The binder covers a patch of helices, loops and a short strand on an Rrf2 family transcriptional regulator from unclassified Sulfurovum. Structures and effects on binding throughout are computed estimates, not measurements.

Target: MIINKTQIYAIRVLELLAQHKETPISAKTISQTLDIPYKYLTRVMTKLSLCQLIDSYRGKEGGFVIAKSPLEIQLQDIVDIFSNESPHQCICADGSMCGQNGKCILHDRWQNSKESIHQSFLNTTIGELST

Starting antibody Fv: VH: DVQLQESGPSLVKPSQTLSLTCSVTGDSSGIHIWSWIRKFPGNRLEYMGYVRRSGDTNYNPSLKSRISITRDTSKNQYYLDLNSVTTEDTATYYCANLAYGYWGQGTLVTVSA VL: DIVLTQSPATLSVTPGNSVSLSCRASQSIENDLHWYQQKSHESPRLLIKFATRLLSGIPSRFSGSGSGTDFTLSINSVETEDFGMYFCQQFEEDPFTFGGGTKLEIK

Here is the predicted structure of the unmutated complex.
């Protein structure tokens, strides 16, 4: 549930590109502006491009642009793209107790907490952050 | 409501070029990557490559010397050329957008003398 | 190339029962895995993105779990419309690859 480093980088990249709309920004400029290591940044941006959240242009005037309306990109989308967790994953240690016998007393409270976080936070869009 | 339709010959002779067209209808404004995938007899799927709306391409290295994927944005059409085909290229060919799960119906191409 | 190994190759089930389909990657692919369904004479249908994200319009009896190298597609209370082929696909690294498939058939 905690937003991880990769998800933060992805959010910052998308926010930056949303501010520049159709103007391409090079990976080097993004790396320098956001203080993200270049190789790490290129990996994050490759995945965002494959998910069609950004697009790329080659050449001297090339770079990256946002490819989807910032108002249509929720934080939940970015969490899902860069997350190792299932929406149905148990909070109990190895998950062995969930759905087997109901002995994980935290399961229902955890599910309710995740829904509350979505409705209060993760439905925030990149467009809302960029304005 | 995006619709993809593959078209082209169903039979190609060995050593010739296999050429297919993907025609796209409906609202494709949010789609930037167009892929070609093939399904061999025996249900094995192989990613062949893609073309971006910009014209930039990415190809499976196993096909790199033989494959060309191009587009005509004015016609909303995307093209596959596979050179020097053999009987091992017999497959059902799909155009697709993998990120959103849009697939054409597929077209069977048989390579036979 | 990243090899995706699906098991079992064939899974026979009586409608109403639940099943799990396995996909194992030859190296870590984090959550960069999609699940597809393909019925006879139809195109592949995307069910799940990023290992766990169920697409809109896909019945909630479908779910995905796993990360890294071991992934599972689960179908709770299988319906007759669920029979067909299931494929996993990775997009962590070029070239993208597909698993060999699991055939889900009526027992």
């Amino acid at each position: 549930m905690i937003i991880n480093k990769t998800q933060i980088y992805a959010i910052r990249v998308l926010e930056l590109l949303a501010q520049h709309k159709e103007t391409p920004i090079s990976a080097k400029t993004i790396s320098q502006t956001l203080d993200i290591p270049y190789k790490y940044l290129t990996r994050v941006m490759t995945k965002l491009s494959l998910c069609q959240l950004i697009d790329s242009y080659r050449g001297k005037e090339g770079g990256f642009v946002i490819a989807k309306s910032p108002l249509e990109i929720q934080l939940q989308d970015i969490v899902d793209i860069f997350s190792n967790e299932s929406p149905h994953q148990c909070i109990c240690a190895d998950g062995s107790m969930c759905g087997q016998n109901g002995k994980c007393i935290l399961h229902d409270r955890w599910q309710n907490s995740k829904e509350s976080i979505h409705q209060s936070f993760l439905n925030t869009t990149i467009g809302e952050l960029s304005t | 409501d995006v619709q993809l339709q593959e078209s082209g010959p169903s039979l190609v002779k060995p050593s010739q070029t296999l050429s297919l067209t993907c025609s796209v209808t409906g609202d494709s404004s949010g789609i930037h990557i167009w892929s070609w995938i093939r399904k061999f007899p025996g249900n094995r799927l192989e990613y062949m490559g893609y073309v971006r709306r910009s014209g930039d391409t990415n190809y499976n290295p196993s096909l790199k010397s033989r494959i060309s994927i191009t587009r005509d944005t004015s016609k909303n059409q995307y093209y596959l050329d596979l050179n020097s085909v053999t009987t091992e290229d017999t497959a059902t060919y799909y155009c697709a957008n993998l990120a959103y799960g849009y697939w054409g119906q597929g077209t069977l191409v048989t390579v036979s003398a | 190339d990243i090899v995706l190994t699906q098991s079992p190759a064939t899974l026979s089930v009586t409608p109403g029962n639940s099943v799990s389909l396995s996909c194992r990657a030859s190296q870590s692919i984090e959550n960069d895995l999609h699940w597809y369904q393909q019925k006879s004479h139809e195109s592949p249908r995307l069910l799940i993105k990023f290992a766990t994200r169920l697409l809109s319009g896909i019945p909630s009896r479908f779910s995905g779990s796993g990360s890294g190298t071991d992934f599972t597609l689960s179908i709770n209370s299988v319906e007759t419309e669920d029979f067909g082929m299931y494929f996993c696909q990775q997009f962590e690294e070029d070239p993208f690859t597909f698993g060999g498939g699991t055939k889900l058939e009526i027992k």

Numbering is sequential along each chain. Binder residues carry VH or VL, and unlabelled residues are the target's. Initially, VH faces Q52, D55 and R58, VL faces K47, D80 and I81, and both meet L50.

The first design makes the swap VH H32F, in CDR-H1, and computed binding goes up. Histidine hydrogen-bonded to D55 and the A67 backbone. Phenylalanine gives up those bonds but keeps the backbone bond to Q52 and rests against Q52, D55 and A67, suggesting that nonpolar coverage is worth more here. This becomes the running best.

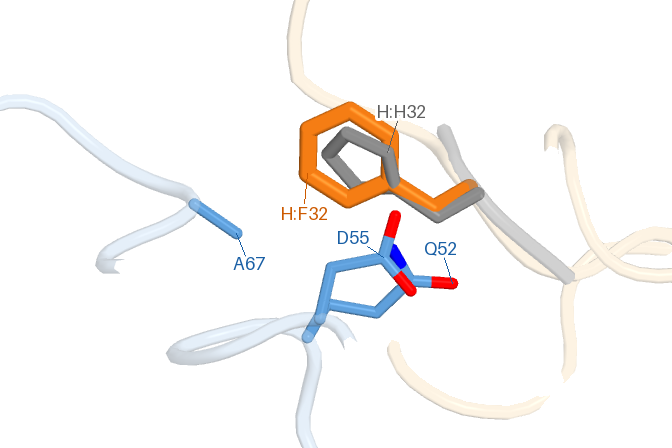
VH H32F beside Q52, D55 and A67, with the old side chain gray, the new one orange and target residues blue. These views use one predicted model apiece and draw its polar contacts as dashes; the description keeps to bonds found in a majority of the models.

Combining VH G30F with VL R53G ranks far worse. VH G30 only grazed Q52, whereas VL R53 formed a salt bridge with D80 and a hydrogen bond to the E85 backbone. Glycine can supply neither, and phenylalanine may crowd CDR-H1. With no reliable binding arrangement emerging, the cause stays open.

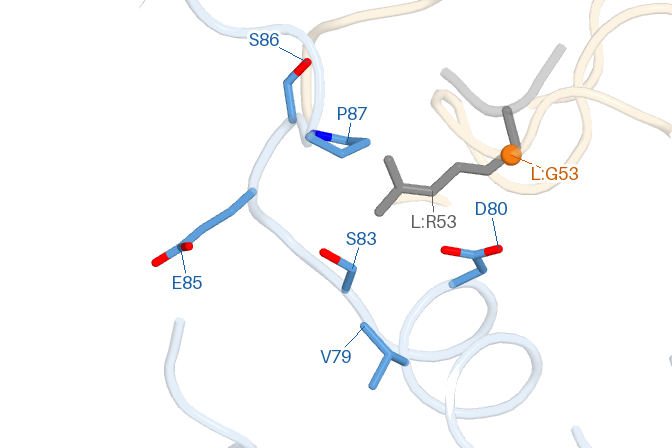
VL R53G near D80, E85 and P87.

VL R53K alone is predicted to be tolerated, with about the same rank. Lysine loses the bond to E85 but still lies against D80 and pairs with its charge, so the salt bridge seems the more useful contact. Arginine stays.

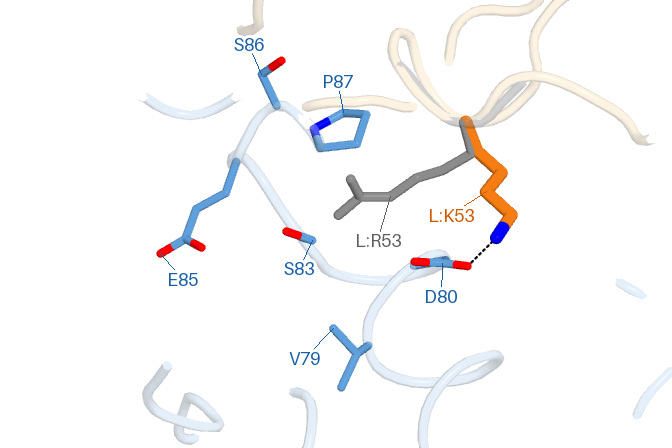
VL R53K near D80 and E85.

With VL N31W and VL T52K, the modelled interface deteriorates sharply. The asparagine hydrogen-bonded to K47 and the backbones of D80, I81 and S83, while the threonine touched S86 and P87. Tryptophan probably cannot reproduce that compact polar network, though lysine may also contribute. The pair has no dependable placement and is dropped.

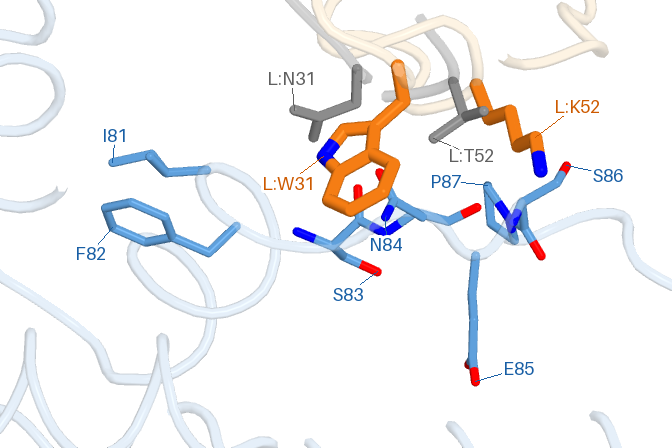
VL N31W and VL T52K laid onto the earlier pose, near I81, S83, S86 and P87.

VH I31L together with VH F32Y is expected to reduce affinity greatly. The isoleucine hardly reached Q52, and the phenylalanine covered Q52, D55 and A67. Both swaps are chemically modest, yet the complex cannot be modelled with confidence, and the old contacts do not explain why.

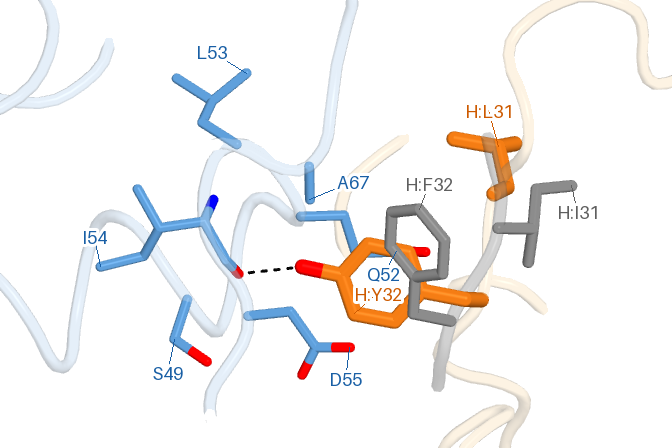
VH I31L and VH F32Y near Q52, D55 and A67.

Pairing VH S54D with VL D32W ranks better. In CDR-H2, serine skimmed S56, and aspartate now leans on Y57. In CDR-L1, tryptophan replaces a salt bridge to K47 with a broad surface against K47, C51 and I81, plus a hydrogen bond to the I81 backbone. VL N31 loses its bond to K47, but VL E92 takes over the salt bridge and VL F91 reaches L50. Burying nonpolar surface while keeping K47 paired plausibly helps, although neither swap is tested alone. Both enter the running best.

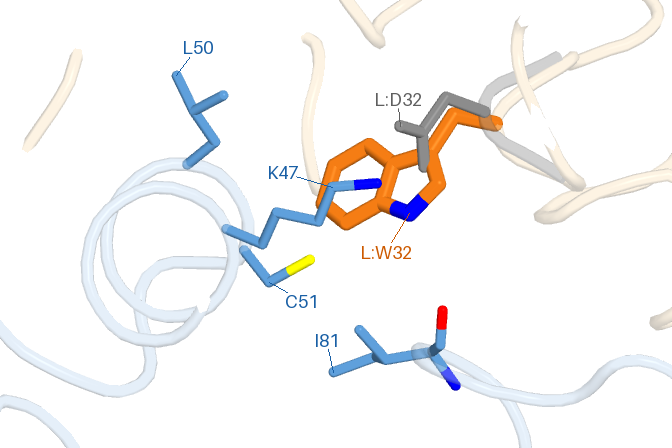
VL D32W among K47, L50, C51 and I81.

Computed binding holds about steady with VH D54W and VL E92Y. Tryptophan keeps the Y57 contact and adds a hydrogen bond to D55, which VH F32 stops touching. Tyrosine rests on K47 but forfeits glutamate's salt bridges to R43 and K47. Gains and losses may cancel, and neither swap is kept.

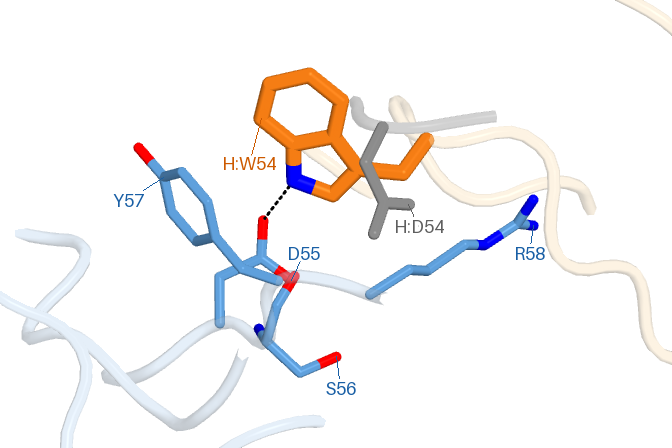
VH D54W beside D55, S56 and Y57.

The swaps VH R52H and VL F96L are predicted to be severely damaging. The arginine hydrogen-bonded to S49 and formed a salt bridge with D55, and the phenylalanine covered L50. Histidine is shorter and mostly neutral, and leucine offers less surface, so either could explain why no credible complex forms.

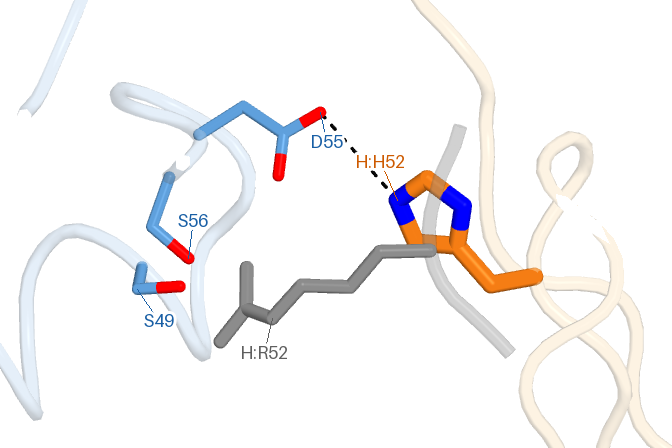
VH R52H near S49 and D55.

VH F32Y returns alongside VL F50W, and the rank is essentially unchanged. Tyrosine keeps the Q52 backbone bond and A67 contact, gains a bond to the A67 backbone and leaves D55. Tryptophan covers C51, D80 and I81 as phenylalanine did, while VL R53 gains a salt bridge to D77. Both sites appear to accept another aromatic ring in this setting, but the running best stands.

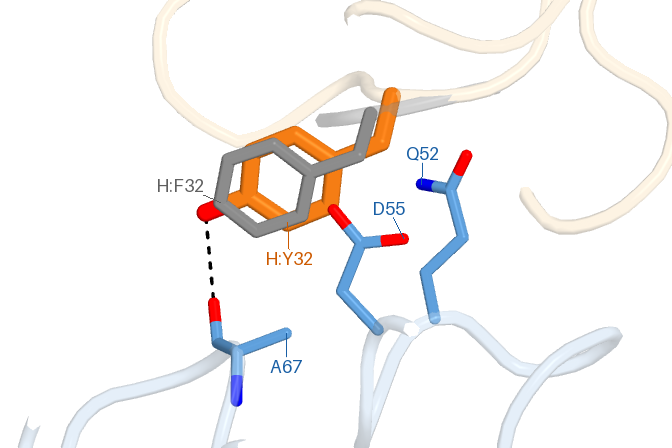
VH F32Y beside Q52, D55 and A67.

Computed binding goes down steeply with VH Y100S and VL N31D, and the binder's position becomes uncertain. Serine removes a CDR-H3 ring that lay against Q52. Aspartate lacks the hydrogen-bond donor that asparagine offered the backbone around D80, I81 and S83, and brings negative charge near D80. Either loss could matter.

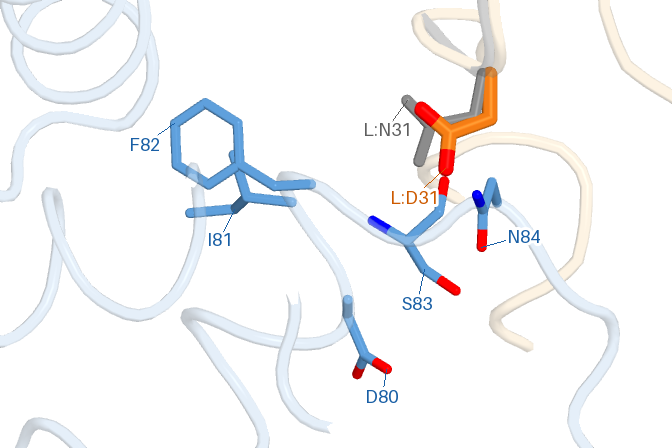
VL N31D laid onto the earlier pose, near D80, I81 and S83.

A design with VH A99W and VL R53P ranks much worse. Tryptophan retains alanine's contacts with C51 and Q52 and bonds to the C51 backbone, but proline loses the D80 salt bridge and scarcely meets that residue. The binder shifts, separating VH R52 from its salt bridge with D55, VL F50 from C51 and VL F91 from L50. Added bulk, lost charge or a constrained loop could be responsible.

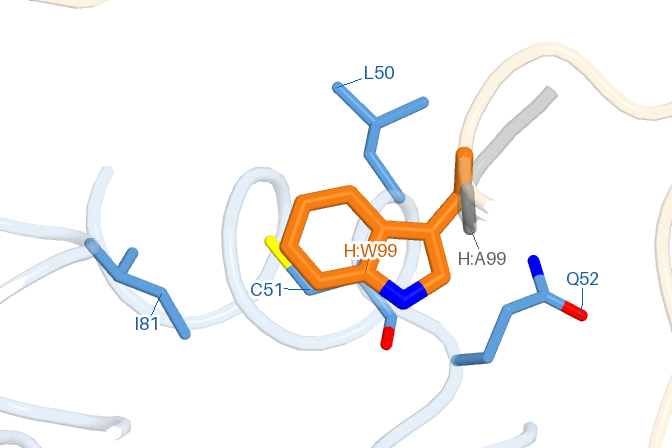
VH A99W near L50, C51 and Q52.

VH D54N with VH A99Q leaves predicted affinity about level. Asparagine trades the Y57 contact for hydrogen bonds to S56, and glutamine touches L50 instead of C51 and Q52. These may offset the loss of the salt bridge from VH R52 to D55 and of contacts from VH D56 to R58 and VL F91 to L50. Neither swap carries forward.

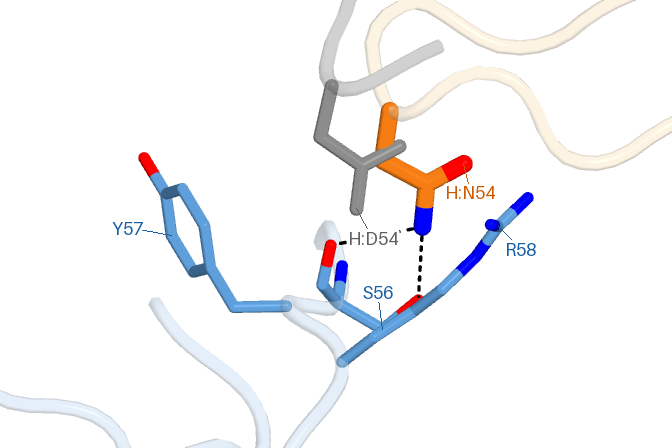
VH D54N beside S56, Y57 and R58.

With VH I31L and VL T52I, the modelled interface improves greatly. Leucine settles against Q52, which isoleucine only brushed. At VL 52, isoleucine keeps threonine's contact with P87, offering a more nonpolar partner for the proline ring. VH Y100 gains a hydrogen bond to the C51 backbone as VH A99 leaves C51. Closer fit may explain the gain, but VH I31L also appeared in a poorly ranked pair, so context seems to matter. Both swaps join the running best.

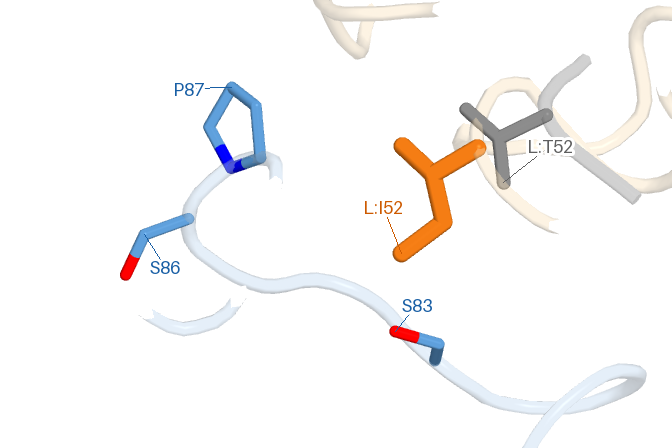
VL T52I near S83, S86 and P87.

VH Y100F plus VL W32D is expected to reduce affinity markedly, and yields no trustworthy pose. Phenylalanine lacks the hydroxyl available for bonding to C51, while aspartate removes the ring spanning K47, L50, C51 and I81. Earlier designs held a pose with VL D32, so the combination or its new surroundings may be responsible.

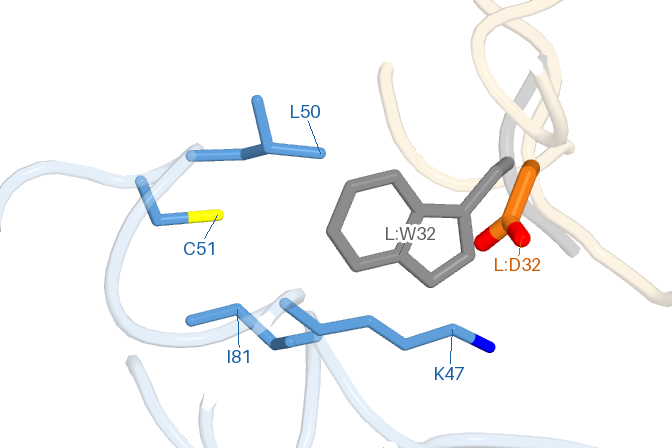
VL W32D laid onto the earlier pose, near K47, L50, C51 and I81.

The overall best carries VH I31L, H32F and S54D with VL D32W and T52I. It ranks far better than the start, with a confidently modelled interface.

Final sequence: VH: DVQLQESGPSLVKPSQTLSLTCSVTGDSSGLFIWSWIRKFPGNRLEYMGYVRRDGDTNYNPSLKSRISITRDTSKNQYYLDLNSVTTEDTATYYCANLAYGYWGQGTLVTVSA VL: DIVLTQSPATLSVTPGNSVSLSCRASQSIENWLHWYQQKSHESPRLLIKFAIRLLSGIPSRFSGSGSGTDFTLSINSVETEDFGMYFCQQFEEDPFTFGGGTKLEIK

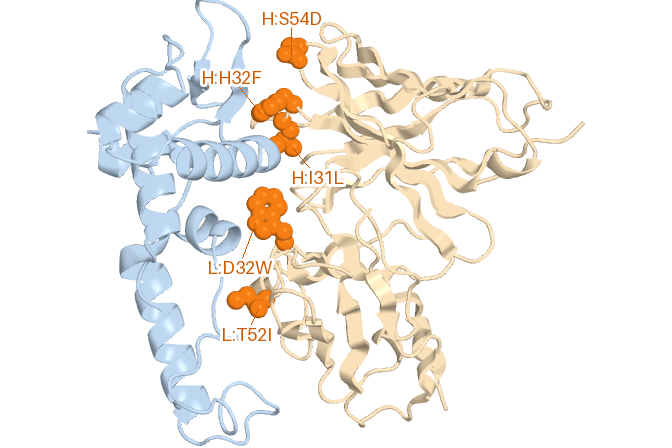
The final complex, with the target pale blue, the binder pale orange and side chains that differ from the start as orange spheres.

The predictions favor covering L50, C51, Q52 and I81 with aromatic rings at VH 32 and 100 and VL 32, 50, 91 and 96. They also favor leucine at VH 31 beside Q52, together with isoleucine at VL 52 against P87. Around that core, the best design matches charges: VH R52 and VH R53 with D55, VH D56 with R58, VL E30 and VL E92 with R43 and K47, and VL R53, where lysine also serves, with D80. VL N31 provides a small, neutral donor to the target's backbone, while VH 54 accepts varied side chains.

The predictions argue against glycine or proline at VL 53, tryptophan or aspartate at VL 31, histidine at VH 52, and shrinking the rings at VH 100, VL 32 or VL 96. Each warning comes from paired swaps, so individual blame remains uncertain.